Tuning a nanobody against an S4 domain protein

The target is an RNA-binding S4 domain-containing protein from the Terrabacteria group. All structures and effects described here come from computation, and none has been measured by experiment.

Target sequence: MKTIPITTEFIKLQDLMKLANVVETGGEAKERIQGGEVLVNGEVCTMRGKKIRPGDDVCFAGKHYTVKYAD

Starting nanobody: EVQLVESGGGLVRAGGSLRLSCAASLRSPNLRIVAMGWFRQDPGKEREFVAAISWSSGKTSYPDSVKGRFTISKDNARNAVYLQMNNLKPEDTAVYYCAVYAEDRRLLIITRYWGQGTQVTVSS

The predicted pose of the binder on its target:
């Protein structure tokens, strides 16, 4: 489990993947997400703009990511 | 370590129906199914998400292009997933792939496994 701090109410799934360094570009994030490689809360998610908040679980390449509010 | 057996494809006229089936065999006690789904691909195009079902909750997801026409269902006892395709249109013509998302519970790694694909052809 890796926890990524955010300063906003939510982060879009594609931006989370870039922030977590699991992809290098938005085009790569698009390809991975639309290819069904990402699960959000145990569900396959193909929406690049899915809003991710504290409490959500994102799974990619077998690893789990979550977010927390920074302070 | 995972075998997928697909069936149910074929040729059908527009407005018709087909039911696809897929069963997964998991050879290791460390593997568990997290989700199963269906994707499709036309020659020369990217593989397109069609439907998914969460293995524990049963929650389903569909893109707008098939919502209301396609229904995914599961049978946990058989490790099987089904796709009921109604009111088929020529644009639904594609190779349909079953996918299983299996987690290795020791390694916490989720791997996506694909079937061989089954052809669906919808004639006008």
């Amino acid at each position: 489990m890796k926890t990524i701090p955010i300063t906003t109410e939510f982060i879009k799934l594609q931006d989370l993947m870039k922030l977590a360094n699991v992809v290098e570009t938005g085009g790569e994030a698009k390809e991975r997400i639309q290819g069904g490689e990402v699960l959000v809360n145990g569900e396959v998610c193909t929406m690049r703009g899915k809003k991710i908040r504290p409490g959500d679980d994102v799974c990619f390449a077998g690893k789990h990511y979550t977010v927390k509010y920074a302070d | 370590e995972v075998q997928l057996v697909e069936s149910g494809g074929g040729l059908v006229r527009a407005g018709g129906s087909l039911r696809l089936s897929c069963a997964a065999s998991l050879r290791s006690p460390n593997l568990r199914i997290v989700a199963m789904g269906w994707f499709r691909q036309d020659p020369g195009k990217e593989r397109e998400f069609v439907a998914a079902i969460s293995w524990s909750s049963g929650k389903t997801s569909y893109p707008d292009s098939v919502k209301g026409r396609f229904t995914i269902s599961k049978d946990n006892a058989r490790n099987a997933v089904y796709l009921q395709m109604n009111n088929l249109k020529p644009e639904d013509t594609a190779v349909y792939y079953c996918a299983v998302y299996a987690e290795d519970r020791r390694l916490l790694i989720i791997t996506r496994y694909w079937g061989q694909g089954t052809q669906v052809t919808v004639s006008s």

Residues are numbered sequentially along each chain, without an antibody numbering scheme. The site on the target runs from a helix ending at Gly35, through loops bearing Gly36, Leu39 and Gly42 to Thr46, to a strand and turn spanning Cys59 to His64. Every mutation is in the nanobody. Each mutant is made from the current lead, initially the starting design, and compared with it.

What happens with Ala35 to Ile, Tyr101 to Phe and Ile109 to Asp?

Prediction: Binding is reduced, and no reliable complex emerges. In the current lead, Ala35 in CDR1 grazes the target's Gly42 and Val44, while Ile109 in CDR3 rests on its Gly62. Tyr101, also in CDR3, lies against the target's Leu39 and Val44 and hydrogen bonds to its Gly36 backbone. Phe lacks the hydroxyl, but any of the three mutations could be responsible.

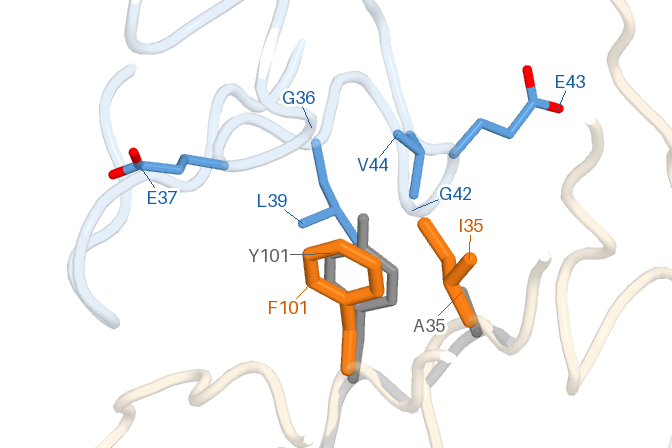
Tyr101 to Phe and Ala35 to Ile, overlaid on the earlier pose near target Gly36, Leu39, Gly42 and Val44, with old side chains gray, new ones orange and target residues blue. Each close-up shows one of several predicted models, with close polar atoms joined by dashes; a bond that most other predictions lack is treated as absent in the text.

How about Ser61 to Thr, Tyr101 to Asp and Leu108 to Gly?

Prediction: This mutant is expected to be a weaker binder, and its placement is uncertain. Ser61 in CDR2 and Leu108 in CDR3 only brush the target's Val44 and Gly62, respectively. Replacing the Tyr101 ring with a charge beside a hydrophobic patch is the likeliest cause, though it is not tested alone.

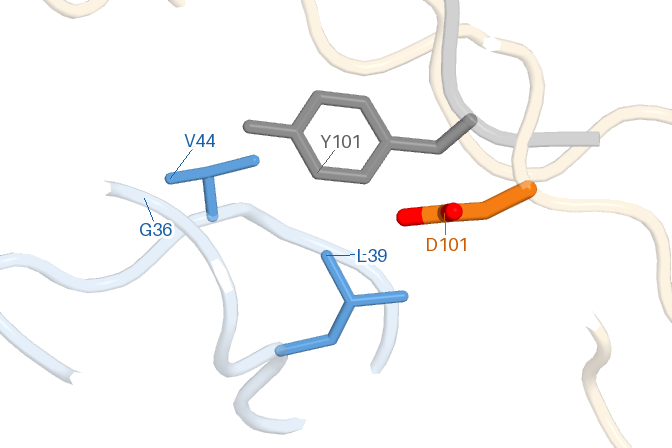
Tyr101 to Asp, with target Gly36, Leu39 and Val44.

What follows from Pro29 to Ser, Arg32 to Val and Thr111 to Tyr?

Prediction: Affinity is predicted to be higher, and this mutant becomes the current lead. Neither the two CDR1 positions nor position 111 in CDR3 touches the target consistently, before or after. Elsewhere, the nanobody's Ser54 and Glu103 gain hydrogen bonds to the target's Gly42 backbone and His64, respectively, while framework Phe39 leaves target Gly36. The effect may be indirect, through loop shape.

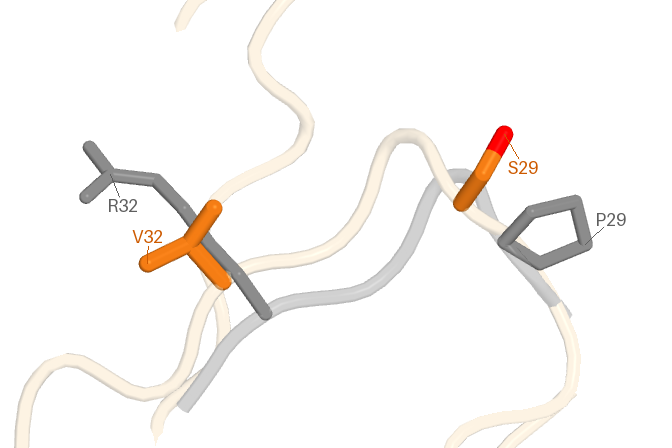
Pro29 to Ser and Arg32 to Val, with no target residue near enough to draw.

What do Ser54 to Tyr and Arg112 to Tyr do together?

Prediction: The pair is predicted to diminish binding, leaving no dependable pose. Ser54 in CDR2 sits against the target's Glu43 and bonds to its Gly42 backbone. Arg112 in CDR3 hydrogen bonds to the backbone of target Gly35 and Gly36. A bulky ring may fit poorly at either position.

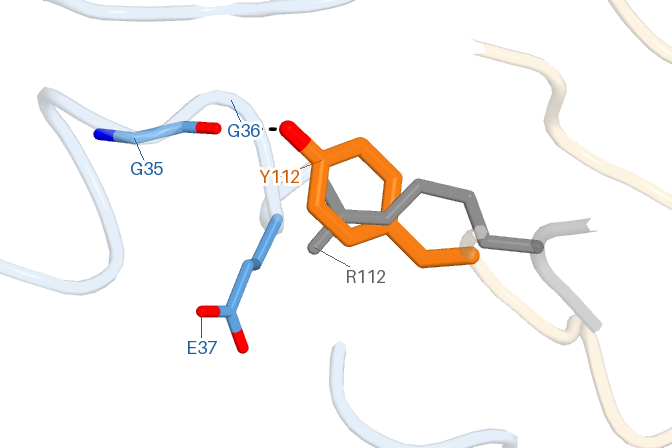
Arg112 to Tyr, with target Gly35, Gly36 and Glu37.

What is the effect of Lys59 to Asn?

Prediction: Predicted binding is essentially unchanged, so the current lead stays. Lys59 in CDR2 forms a salt bridge with the target's Glu43. Asn keeps the contact and offers a hydrogen bond instead, suggesting that a neutral polar partner suffices.

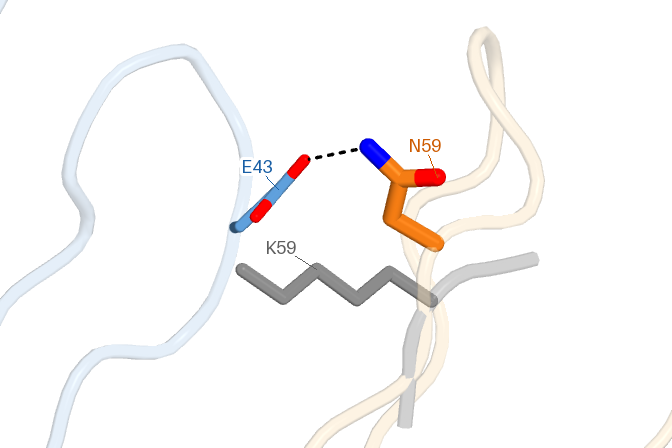
Lys59 to Asn, with target Glu43.

How do Leu108 to Asn and Ile109 to Glu fare?

Prediction: Predicted binding is improved, and both mutations join the current lead. Leu108 only skims the target, whereas Asn108 hydrogen bonds through its backbone to target His64. Glu109 retains the contact of Ile with target Gly62 and adds a salt bridge to Lys63, a plausible benefit of complementary charge. The nanobody's Ser61 also gains a bond to the target's Val44 backbone, while its Glu103 and Arg112 lose bonds to target His64 and Gly36, respectively. Neither mutation can be credited alone.

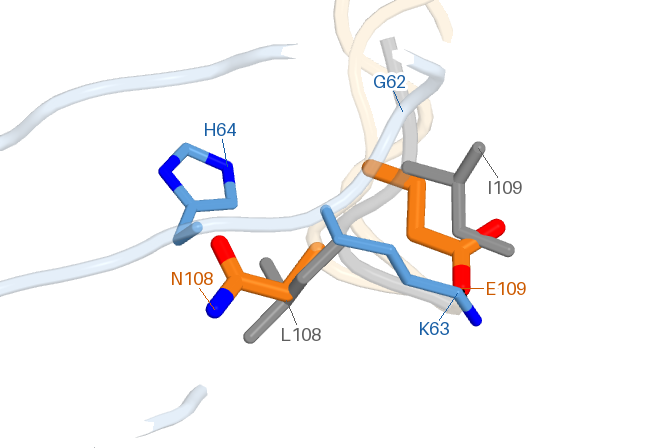
Ile109 to Glu and Leu108 to Asn, with target Gly62, Lys63 and His64.

What does Ser54 to Gln do?

Prediction: Predicted affinity is much lower. Ser54 touches the target's Glu43, but the longer Gln meets Gly42 instead. The nanobody's Ser57 loses its hydrogen bond to target Glu43, framework Phe49 leaves target Gly35 and Gly36, and framework Glu46 approaches the like-charged target Glu31. Despite some new contacts elsewhere, the extra length seems to push the nanobody into a poorer fit.

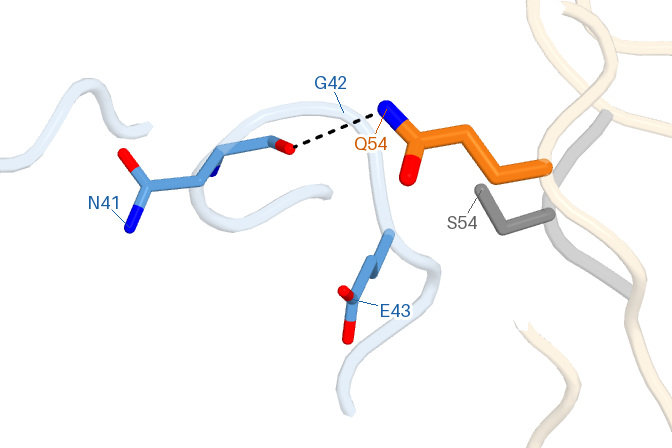
Ser54 to Gln, with target Asn41, Gly42 and Glu43.

What comes of Glu109 to Ser and Ile110 to Ser?

Prediction: A far weaker binder is expected, with no trustworthy pose. Ile110 in CDR3 nestles against the target's Cys59 and His64 and pairs backbone to backbone with its Gly62. Two small serines give up both that hydrophobic bulk and the Glu109 salt bridge, and either loss could matter.

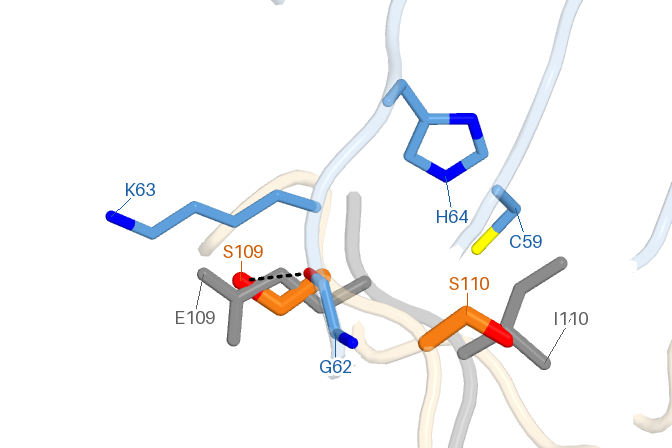
Ile110 to Ser and Glu109 to Ser, with target Cys59, Gly62, Lys63 and His64.

What about Ser61 to Lys with Glu109 to His?

Prediction: These mutations are predicted to diminish binding. Lys61 loses the hydrogen bond from Ser to the target's Val44 backbone. His109 still touches target Gly62 but makes no salt bridge to Lys63, and the nanobody's Asn108 loses its bond to target His64. Polar contacts suffer at both sites, so the cause cannot be assigned to one.

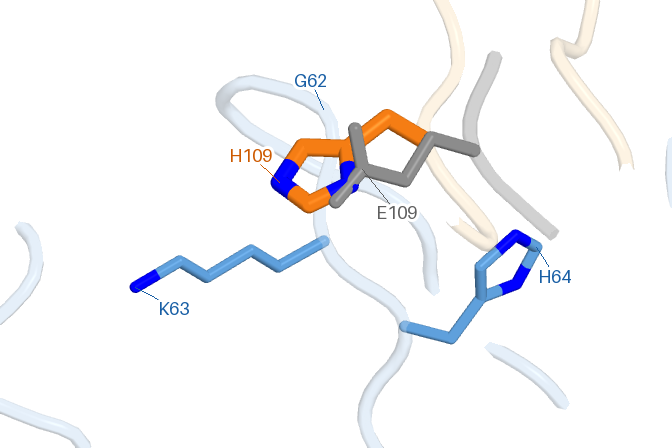
Glu109 to His, with target Gly62, Lys63 and His64.

How does Val34 to Thr compare?

Prediction: Predicted affinity is lower. Val34 in CDR1 leans on the target's Gly42, and so does Thr, so the contacts do not explain the result. A hydroxyl may be less suitable than a methyl group in this spot.

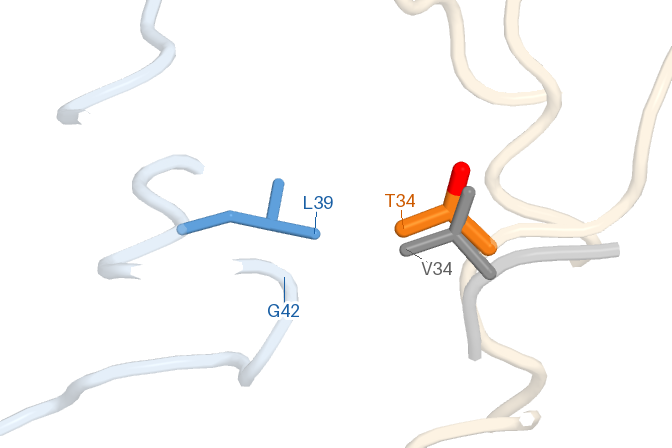
Val34 to Thr, with target Leu39 and Gly42.

What if Asn108 to Leu and Tyr111 to Thr restore two starting residues?

Prediction: Predicted binding is reduced. Leu108 keeps the backbone bond to target His64, so that bond does not require Asn, and position 111 has no lasting contact either way. The nanobody's Ile110 loses touch with target His64 as its Glu103 regains a bond there, hinting at a shift in CDR3.

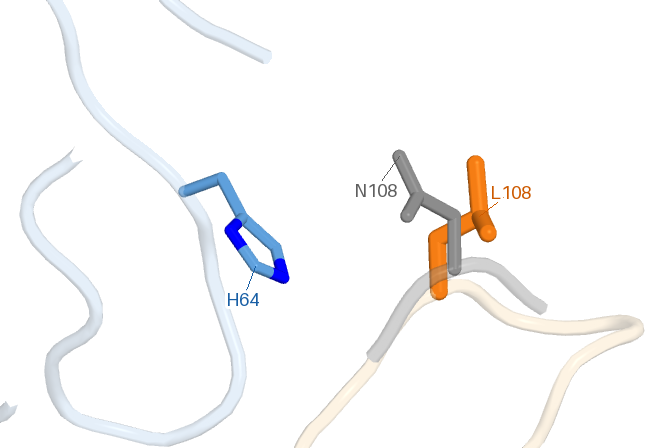
Asn108 to Leu, with target His64.

What results from Lys59 to Gly and Ile110 to Phe?

Prediction: The mutant is expected to be a weaker binder. Gly59 can offer the target's Glu43 neither a salt bridge nor a side-chain hydrogen bond. Phe110 keeps the contacts with target Cys59 and Gly62 but trades His64 for Leu39. The nanobody's Glu109 salt bridge and Ser61 hydrogen bond also disappear. Either mutation may contribute.

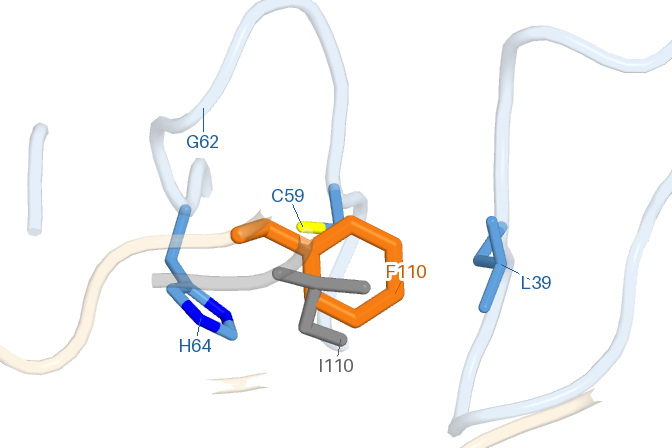
Ile110 to Phe, with target Leu39, Cys59, Gly62 and His64.

What happens with Glu103 to Gln?

Prediction: Affinity is predicted to be lower. Glu103 in CDR3 is only lightly in touch with the target's His64. Gln has no persistent contact, and the nanobody's Ile110 also slips off that histidine. The negative charge may help position the loop.

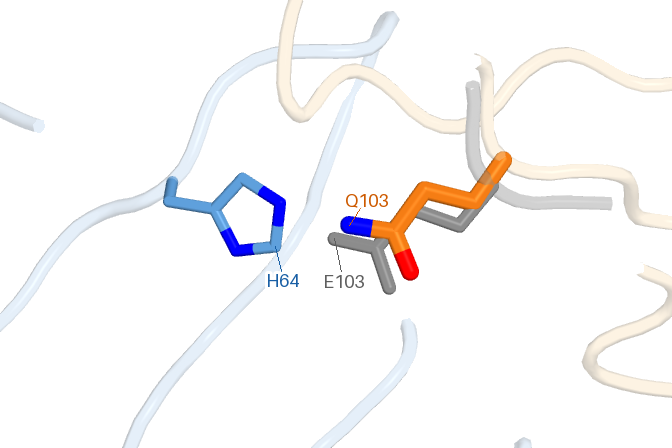
Glu103 to Gln, with target His64.

How do Ser57 to Arg and Tyr101 to Ser perform?

Prediction: Predicted binding is sharply reduced, and the complex cannot be modelled with confidence. Ser57 in CDR2 hydrogen bonds to the target's Glu43, where Arg would suit the charge but might be too long. Ser101 is probably too small to cover target Leu39 and Val44 as Tyr does.

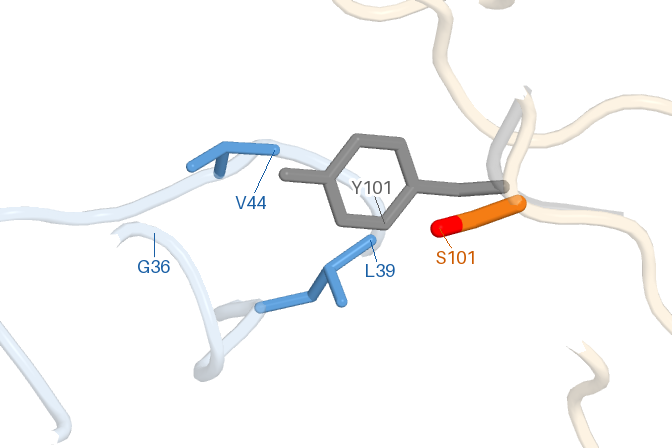
Tyr101 to Ser, overlaid on the earlier pose, with target Gly36, Leu39 and Val44.

What is the effect of Val34 to Asn?

Prediction: This mutation is predicted to diminish binding. The firm contact of Val with target Gly42 gives way to glancing ones with Leu39 and Gly42. Together with the Thr result, this suggests a preference for a nonpolar side chain.

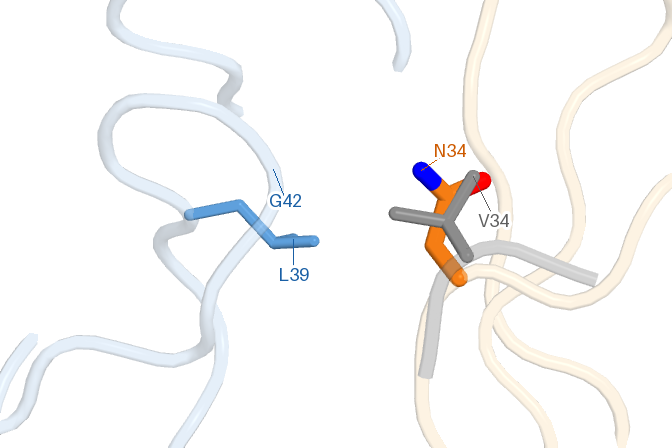
Val34 to Asn, with target Leu39 and Gly42.

What does Tyr101 to Gly do?

Prediction: Predicted affinity is far lower, with no convincing pose. Gly removes both the ring that covers the target's Leu39 and Val44 and the hydroxyl that can reach its Gly36 backbone. Because this mutation stands alone, it points directly to Tyr101 as an anchor.

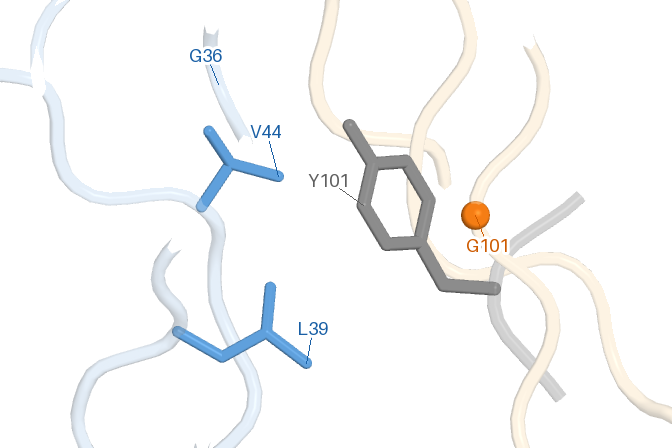
Tyr101 to Gly, with target Gly36, Leu39 and Val44.

How does Arg112 to Pro fare?

Prediction: It is predicted to boost binding, and the mutant becomes the current lead. By now Arg112 merely skirts the target's Gly35, Gly36 and Glu37, and Pro makes no regular contact. Framework Phe39 takes over from Phe49 against target Gly35 and Gly36 and also reaches Thr46, while the nanobody's Ser54 leaves target Glu43. Pro may stiffen CDR3, or removing the long side chain may let the framework settle.

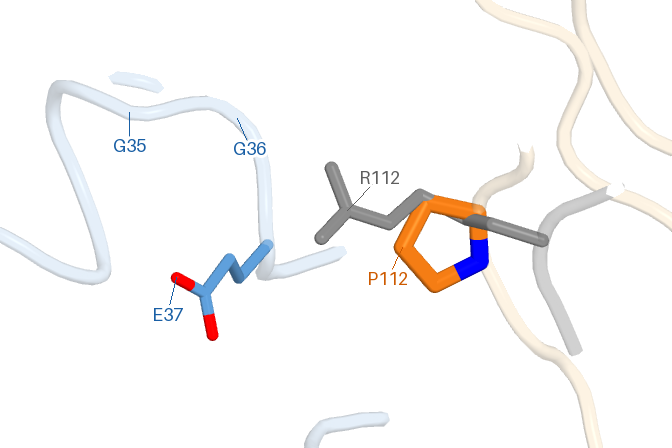
Arg112 to Pro, with target Gly35, Gly36 and Glu37.

This mutant is the best overall, carrying Ser29, Val32, Asn108, Glu109, Tyr111 and Pro112. It is expected to be a far stronger binder than the starting design, although its modelled interface is only moderately confident.

Final nanobody: EVQLVESGGGLVRAGGSLRLSCAASLRSSNLVIVAMGWFRQDPGKEREFVAAISWSSGKTSYPDSVKGRFTISKDNARNAVYLQMNNLKPEDTAVYYCAVYAEDRRLNEIYPYWGQGTQVTVSS

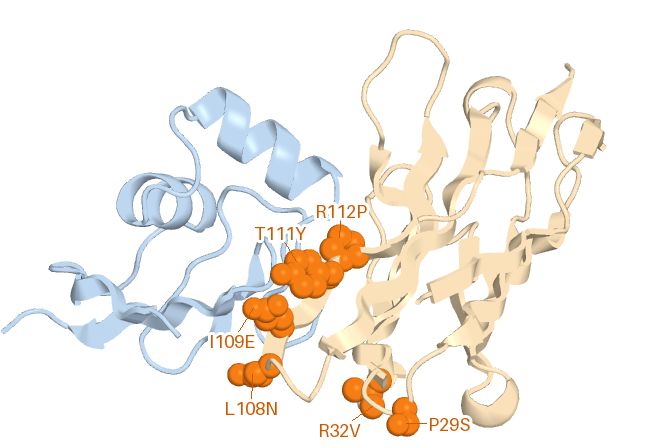
The final complex, with the target pale blue, the nanobody pale orange and side chains that differ from the start as orange spheres.

What does this target want from a binder? The predictions favor Tyr at nanobody position 101, covering the target's Leu39 and Val44 and bonding to its Gly36 backbone. They favor hydrophobic Ile110 against target Leu39, Cys59 and His64, flanked by Asn108, Glu109 and Tyr111, although evidence for these four comes from combined mutations and the Glu109 salt bridge is absent from the final model. Along the target's Gly42 and Glu43, they favor nonpolar Val34, small Ser54 and a hydrogen bond donor, Lys or Asn, at position 59. Glu is preferred to Gln at 103, and Pro to Arg at 112, where it accompanies framework Phe39 lying against target Gly35, Gly36 and Thr46. The changes they advise against are shrinking Tyr101, lengthening Ser54, making Val34 polar and cutting positions 109 and 110 back together.